# Minibinder mutations against a haloalkane dehalogenase

The target is a haloalkane dehalogenase from the Terrabacteria group.

Target sequence: MTEQREISPSFPYESKYIDVLGSRMHYVEEGSGDPVLFLHGNPTSSYLWRNIIPHISPIGRCIAPDLIGMGKSDKPDLDYGFFDHSRYVDGFIDALGLGNMTLVIHDWGSALGFHYARRHEGNVKGIAFMEAIVRPVTWDEWPEQARQMFQTFRTPGTGEQMIMEQNMFVEAVLPGAILRKLSPEEMDRYREPYPTPASRKPLWRWPNEIPIDGQPPNVRDAVQAYSEWLGRSQTPKLLLYAQPGAILRNLVGWCRQSIANLKAVEVGPGAHFLQEDDPHGIGEAIAAWMRDEPRS

Starting binder: MEFTDIIREKLLKEKNNPEDYFWIFLEILGMIVPFLLSGSKSDEKVKELKERIKAKFKSKGYTITDEEVDRLIESVKRVMEN

Computed backbone of the complex, before any changes:
């Protein structure tokens, strides 16, 4: 009999907390050796990485935090802009004394990871990324099928109503951008951190931070800077991409042409939250790439 | 979410194409949610929305009935009322 690999709803990792800038950040940790830092995006948490960690923990110290205001991390009264999150990621790395890291990054976690790596090149020895924010885009470059929805998310008043009051990022965008059907247990794990409109502020702020047609200009400038850095950096990079894909659907070619020292591996099929459709393909590809990575 | 289940069942039954599912899901949700958040909903505007939804399914080679479109709209309404 051929055994099919299961995608488990279980999260069998001890919850840990560390103080960062006066708030507690939640994380899970598994394995030993050099750190492998997993950064999630919107609207997920460390739970996203649950089936990938077992592939990596035999060869590294997996560390998966929940971003500030997300997952089980504290929800201080912030604007939750990109630079707020960046400050807390910097603080998290410093508080745990993480050095010589491999980054495994997705969505807004990719922007945070690339932004960190550009500013701290000596501390990052490899970057694996998927469905990532690799450069600023125009609305014409944004997937046309998602254009109206994201323009609505970014409309003052309407966006708050959709995302904070109606919880549409968790209840619709998340399961819709996963090809398989999430179980009720899996959905509850993603839903749990966001019981009230106020708790959903980070989920609303994130789509408003995407640099599209030059807006917002402060995030556009940061994303442009690390995009240029990606073109010159010799840090080993692994792109995991899938069909149909979502935010990288039309950008895989650009990544291959523009990002230095890049290996690209197709996984999936999958849309945006690839980790929920092919976690084992992702985990195997990262583990194989880490074993082949030059020592420094 | 019932909305994603309705679309999955429809598309898998006819063509079993995950790419069609994802793109139709995004586009249909992007039509329905702004409509439901808008002000007064005349019979003309409801009819226009339903015709846009049917046209999108047809453009990808699927058929969809008025009753199925009503189910899609109602399923999004239920999520938005939670």
């Amino acid at each position: 009999m051929t055994e099919q690999r299961e995608i488990s709803p279980s999260f069998p990792y001890e919850s840990k907390y560390i103080d960062v800038l006066g708030s507690r950040m939640h994380y899970v940790e598994e394995g030993s050796g050099d750190p492998v830092l997993f950064l999630h995006g919107n609207p997920t948490s460390s739970y996203l990485w649950r089936n990938i960690i077992p592939h990596i923990s035999p060869i590294g110290r997996c560390i998966a935090p929940d971003l500030i205001g997300m997952g089980k991390s504290d929800k201080p009264d912030l604007d939750y802009g990109f630079f707020d999150h960046s400050r807390y990621v910097d603080g998290f790395i410093d508080a745990l004394g993480l050095g010589n890291m491999t980054l495994v990054i997705h969505d807004w976690g990719s922007a945070l990871g690339f932004h960190y790596a550009r500013r701290h090149e000596g501390n990052v020895k490899g970057i694996a990324f998927m469905e990532a924010i690799v450069r600023p885009v125009t609305w014409d470059e944004w997937p046309e099928q998602a254009r109206q929805m994201f323009q609505t998310f970014r409309t003052p008043g309407t966006g708050e109503q959709m995302i904070m009051e109606q919880n549409m990022f968790v209840e619709a965008v998340l399961p819709g951008a996963i090809l398989r059907k999430l179980s009720p247990e899996e959905m509850d794990r993603y839903r749990e951190p966001y019981p009230t409109p106020a708790s959903r502020k980070p989920l609303w702020r994130w789509p408003n931070e995407i640099p599209i047609d030059g807006q917002p200009p402060n995030v556009r400038d940061a994303v442009q800077a690390y995009s240029e850095w990606l073109g010159r950096s010799q840090t080993p990079k692994l792109l995991l991409y899938a069909q149909p894909g979502a935010i990288l659907r039309n950008l895989v070619g650009w990544c291959r042409q523009s990002i230095a020292n890049l290996k690209a591996v197709e996984v999936g099929p999958g849309a945006h939250f690839l980790q929920e459709d092919d976690p084992h393909g992702i985990g195997e590809a990262i583990a194989a790439w880490m074993r082949d990575e030059p020592r420094s | 979410m019932e909305f994603t289940d309705i679309i999955r069942e429809k598309l898998l039954k006819e063509k079993n194409n995950p790419e069609d599912y994802f793109w139709i899901f995004l586009e249909i949700l992007g039509m329905i949610v702004p409509f439901l958040l808008s002000g007064s909903k005349s019979d003309e505007k409801v009819k226009e929305l339903k015709e846009r939804i049917k046209a999108k399914f047809k453009s990808k080679g699927y058929t969809i009935t008025d009753e199925e479109v009503d189910r899609l709209i109602e399923s999004v309404k239920r999520v938005m009322e939670n």

All structures and binding effects described here were computed, not measured.

## 1. Phe22→Ile

Phe22→Ile, in the binder's second helix, was disfavored by the calculation. Phenylalanine had lain against target Gly176, Ala177, Pro244, Ala246 and Ala271, whereas isoleucine reached only Pro244 and Ala271. The shorter, branched side chain probably could not span this nonpolar pocket.

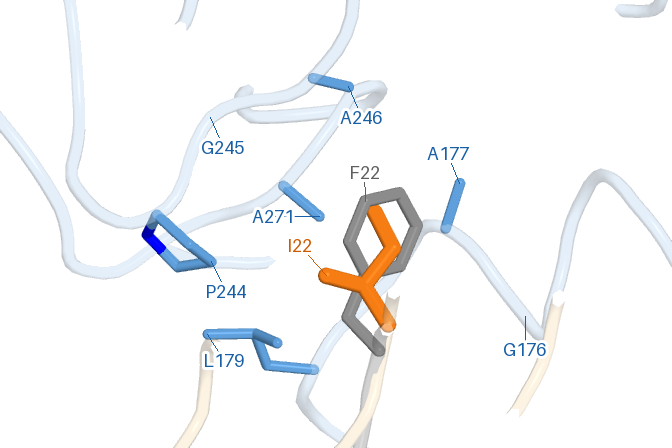
Phe22→Ile near target Gly176, Ala177, Pro244, Ala246 and Ala271, with the old side chain gray, the new one orange and target residues blue. In every panel, a dashed line is a polar contact in that particular model; the discussion ignores those that don't recur across predictions.

## 2. Gly30→His

Gly30→His, also in helix 2, ranked level with the parent, the best design so far. Glycine's backbone had hydrogen-bonded to target Gln148. Histidine bonded to Gln148 and Thr152 and touched Met149, but the added contacts brought no predicted benefit, and the mutation was dropped.

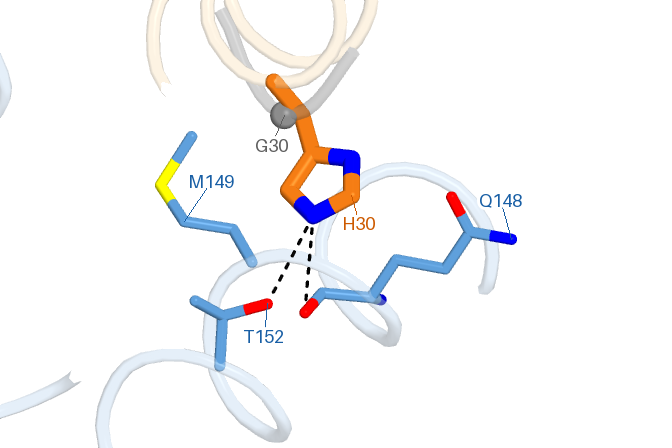
Gly30→His with target Gln148, Met149 and Thr152.

## 3. Glu27→Gln/Glu81→Asn

The predicted effect of Glu27→Gln/Glu81→Asn was neutral, so the parent stayed. Binder residue 27 rested on target Gln145 either way, and residue 81, in helix 4, still only grazed target Gln166. Neither negative charge appeared essential.

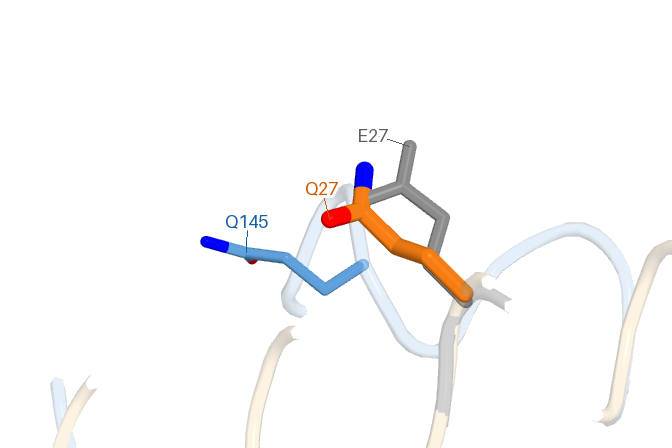
Glu27→Gln beside target Gln145.

## 4. Phe22→Lys

Phe22→Lys ranked far worse. The calculation could no longer place the binder reliably, so lysine's contacts could not be read. A charged group is plausibly costly in the nonpolar pocket that the ring had filled.

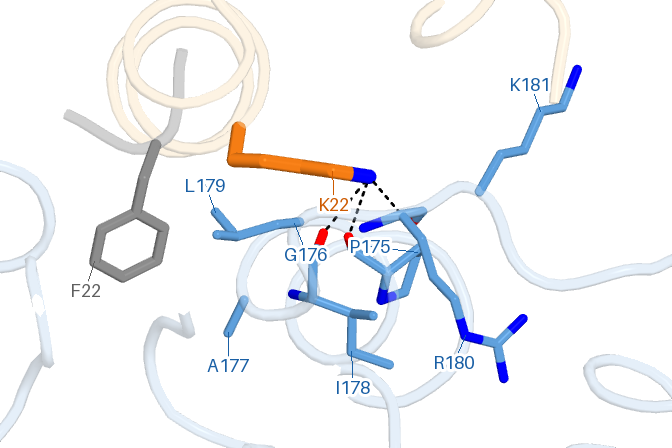
Phe22→Lys with the target stretch from Pro175 to Lys181.

## 5. Met1→Asn/Asp5→Gln

Met1→Asn/Asp5→Gln left the ranking essentially unchanged and was not kept. At the binder's N-terminus, packing against target Ala172 gave way to a hydrogen bond with the Glu171 backbone. In helix 1, Asp5's salt bridge to target Lys181 became a hydrogen bond, suggesting that the charge pair was replaceable.

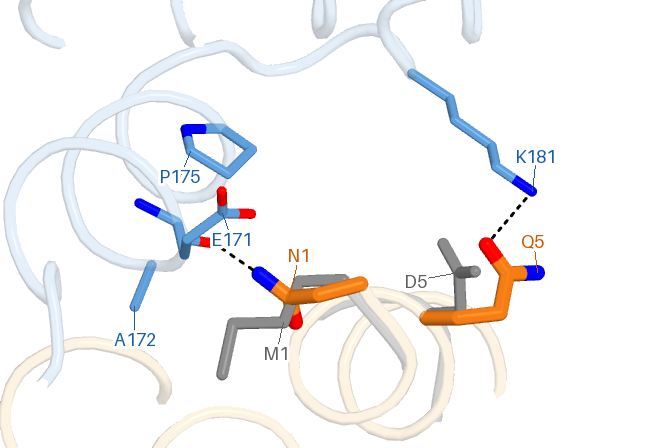
Met1→Asn/Asp5→Gln near target Glu171, Ala172 and Lys181.

## 6. Arg8→Gln

For Arg8→Gln, in helix 1, the predicted effect was negative. Arginine had hydrogen-bonded to the backbone of target Pro175, Ile178, Leu179 and Arg180 and leaned on Lys181. Glutamine merely brushed Leu179 and Lys181. These backbone carbonyls seemed to need a longer, positively charged donor.

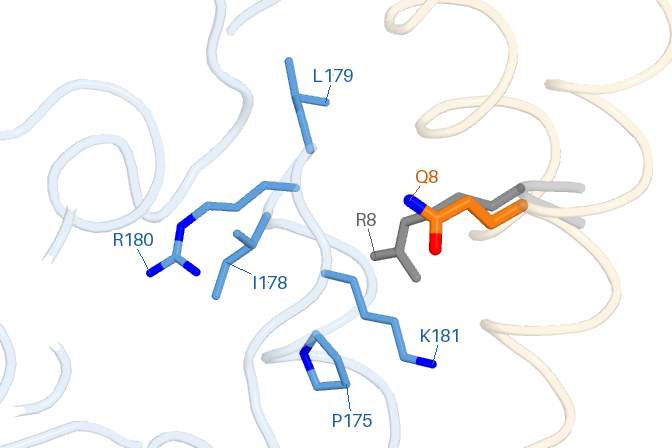
Arg8→Gln with target Pro175 and Ile178 through Lys181.

## 7. Arg8→Lys/Glu27→Asp

Arg8→Lys/Glu27→Asp was favored by the calculation and became the parent. Lysine retained the bonds to the backbone of target Pro175, Ile178 and Arg180, though not Leu179, consistent with a site suited to a long cation. Asp27 stayed on target Gln145, and binder Leu12 gained contact with target Leu179. Neither mutation could be credited alone.

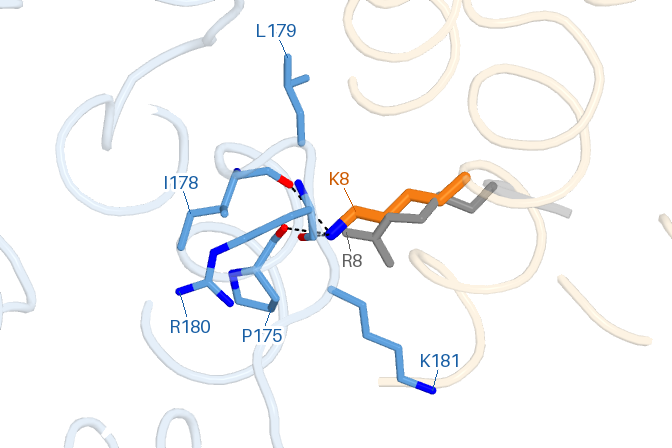
Arg8→Lys with target Pro175 and Ile178 through Lys181.

## 8. Thr4→Gln/Val33→Leu

Thr4→Gln/Val33→Leu ranked worse than the new parent. Threonine in helix 1 had hardly reached the target, while glutamine bonded to the backbone of target Pro175, a partner that binder Lys8 now lost. In helix 2, Leu33 kept valine's contact with target Met162 and added Met168. Binder Leu12 and Tyr21 lost their links to target Leu179 and Gly176, respectively. Gln4 may have competed with Lys8, but its effect was not isolated.

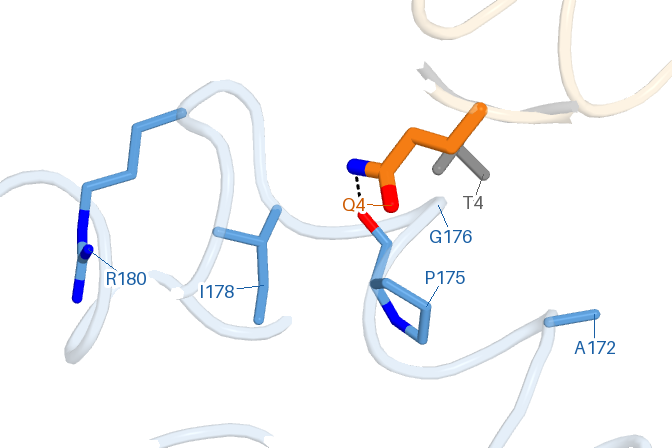
Thr4→Gln near target Ala172, Pro175 and Gly176.

## 9. Tyr21→His/Val33→Leu

The calculation disfavored Tyr21→His/Val33→Leu. In helix 2, His21 still lay against target Leu179, but bonded to that residue's backbone instead of reaching Gly176 as tyrosine had. Leu33 remained on target Met162, while binder Leu37 lost that contact. Leu33 appeared in both this and the preceding design, making it a possible but unproven liability.

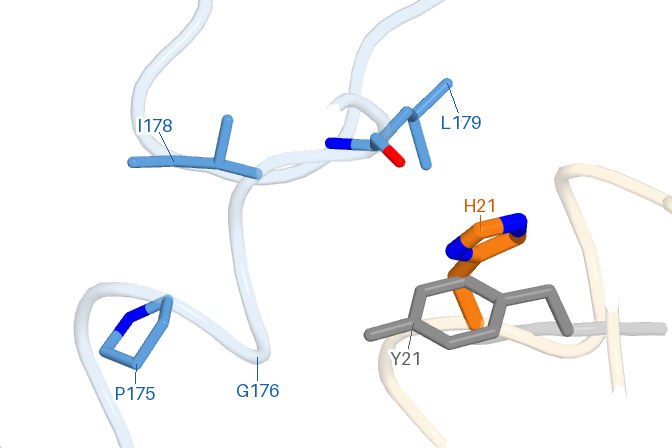
Tyr21→His with target Gly176 and Leu179.

## 10. Pro34→Met/Val79→Ile

Pro34→Met/Val79→Ile had a positive predicted effect, and both mutations were carried forward. Proline in helix 2 had only skimmed target Gln148, whereas methionine settled against Gln148 and Thr152. In helix 4, isoleucine kept valine's contact with target Glu171 and extended to Met168. Fuller packing at either position could have contributed, as could removing a proline from a helix.

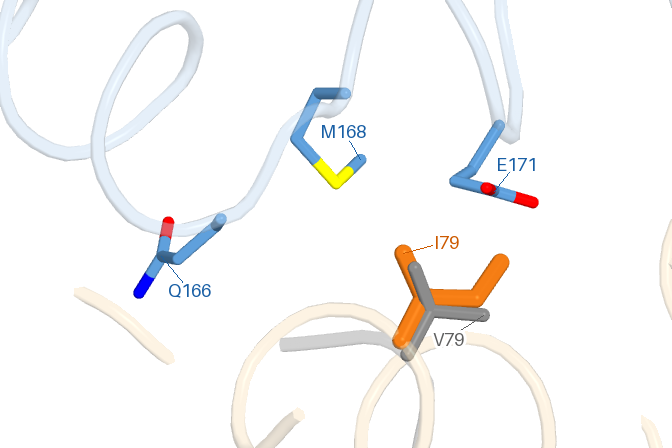
Val79→Ile with target Gln166, Met168 and Glu171.

## 11. Thr4→Val

Thr4→Val made no appreciable difference to the ranking and was set aside. Threonine had sat loosely beside target Ala172, Pro175 and Gly176. Valine touched Gly176, while binder Met80 lost contact with target Met168. The threonine hydroxyl seemed to matter little.

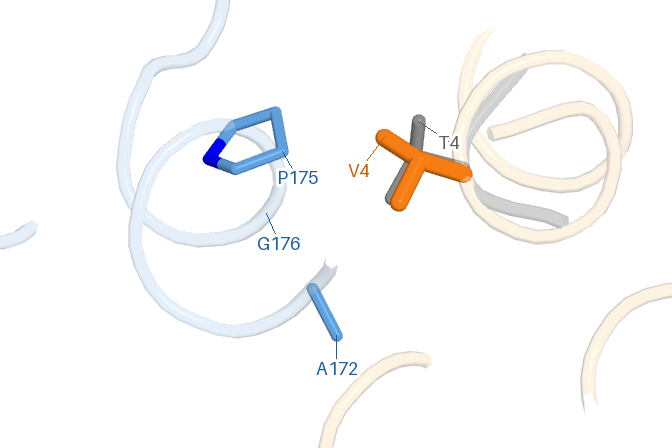
Thr4→Val near target Ala172, Pro175 and Gly176.

## 12. Met1→Tyr/Phe22→Tyr

Met1→Tyr/Phe22→Tyr ranked below the parent. Met1 had scarcely touched target Glu171, while Tyr1 bonded to the backbone of target Glu171 and Leu182 and lay against Met187. Tyr22 preserved phenylalanine's contacts with target Ala177, Ala246 and Ala271. The contacts did not explain the decline. A hydroxyl in the nonpolar pocket may have been costly, but Tyr1 could also have been responsible.

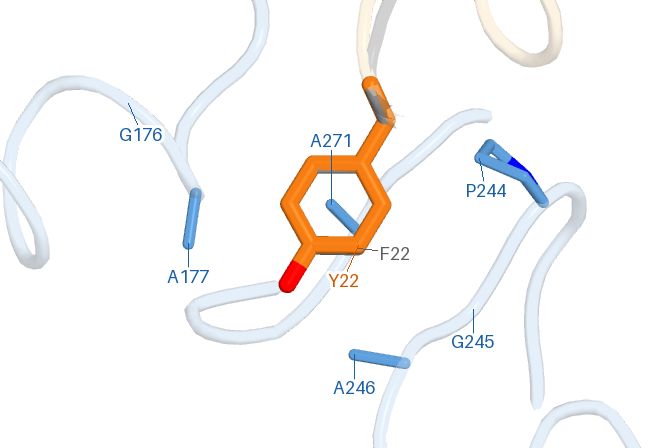
Phe22→Tyr among target Ala177, Ala246 and Ala271.

## 13. Phe22→Leu/Phe25→Met

The predicted effect of Phe22→Leu/Phe25→Met was strongly negative. Leu22 held on to target Ala177 but lost Ala246 and Ala271. Met25, a helical turn away, touched target Gly176 as phenylalanine had. Binder Met34 also lost its packing on target Gln148, and Met80 its hydrogen bond to target Gln166. An underfilled pocket would fit the Ile22 result, although losing the Phe25 ring may have contributed.

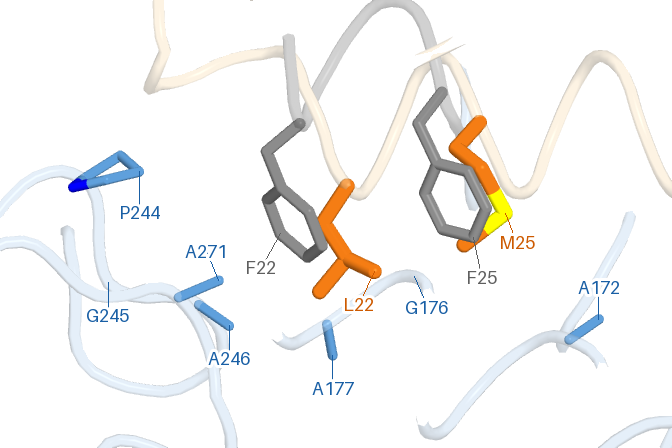
Phe22→Leu/Phe25→Met near target Gly176, Ala177, Ala246 and Ala271.

## 14. Val33→Thr

Val33→Thr was neither favored nor disfavored by the calculation, and valine stayed. Threonine, similar in size and branching, maintained the contact with target Met162. Shape may have mattered more here than a wholly nonpolar side chain.

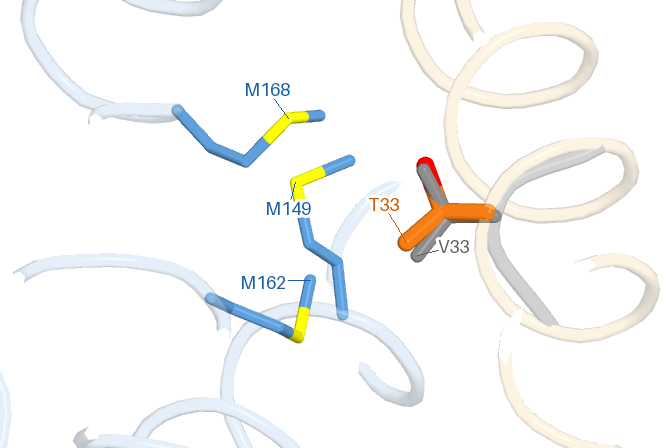
Val33→Thr with target Met149, Met162 and Met168.

## 15. Phe22→Gln

Phe22→Gln was heavily disfavored by the calculation. As with lysine, no dependable bound arrangement emerged. Glutamine is uncharged, so polarity or loss of the ring was apparently enough to upset the fit against target Ala177, Ala246 and Ala271.

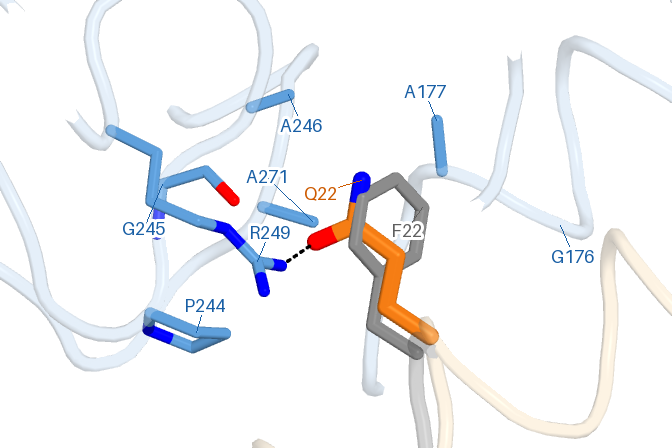
Phe22→Gln with target Ala177, Pro244, Ala246 and Ala271.

## 16. Trp23→Glu

Trp23→Glu, in helix 2, ranked better and was kept. Tryptophan had covered target Pro143, Gln145 and Arg249, while glutamate touched only Gln145, so the contacts alone did not account for the gain. An acid might suit the surroundings of Arg249 better than a bulky ring, but Glu23 formed no modelled salt bridge with it.

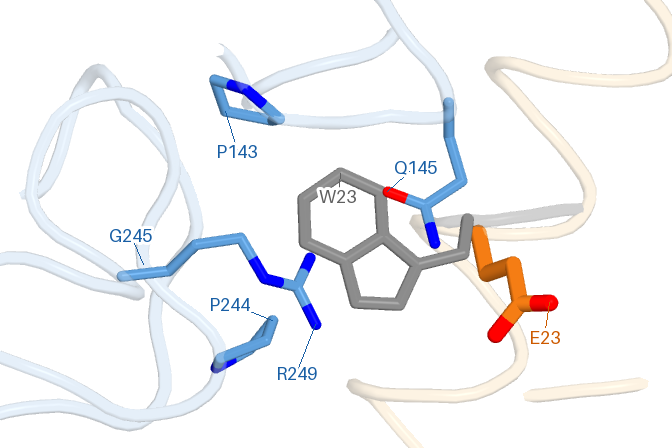
Trp23→Glu near target Pro143, Gln145 and Arg249.

## The resulting design

The best design overall carried Arg8→Lys/Trp23→Glu/Glu27→Asp/Pro34→Met/Val79→Ile. It ranked far better than the starting binder, and its interface was predicted with confidence.

Final binder: MEFTDIIKEKLLKEKNNPEDYFEIFLDILGMIVMFLLSGSKSDEKVKELKERIKAKFKSKGYTITDEEVDRLIESVKRIMEN

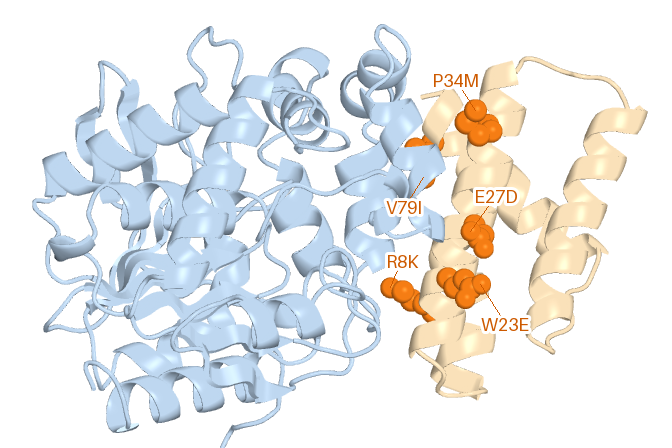
The final complex, with the target pale blue, the binder pale orange and side chains that differ from the start as orange spheres.

## What the predictions favor

The predictions most clearly favor phenylalanine at binder position 22, in the pocket formed by target Ala177, Pro244, Ala246 and Ala271. They also favor a long cation, lysine or arginine, at position 8, facing the backbone of target Pro175, Ile178 and Arg180.

Around these anchors, binder Leu12, Pro18 and Tyr21 covered target Leu179, Phe25 met Gly176, and Leu26 and Leu29 lay along the target helix from Gln145 to Met149. Binder Glu19 formed a salt bridge with target Arg249. The separate worth of these contacts was not tested.

Glutamate is favored over tryptophan at binder position 23. Met34 with Ile79 is favored as a pair, supplying nonpolar bulk against target Gln148, Met168 and Glu171. Valine or threonine suits position 33, while binder positions 1, 4, 5, 27, 30 and 81 tolerated at least some change.

The predictions argue against aliphatic, polar or charged replacements for Phe22 and against glutamine at position 8. Tyr22 and Leu33 warrant caution, though each was tried only alongside another mutation. Extra contacts alone were a poor guide to predicted binding.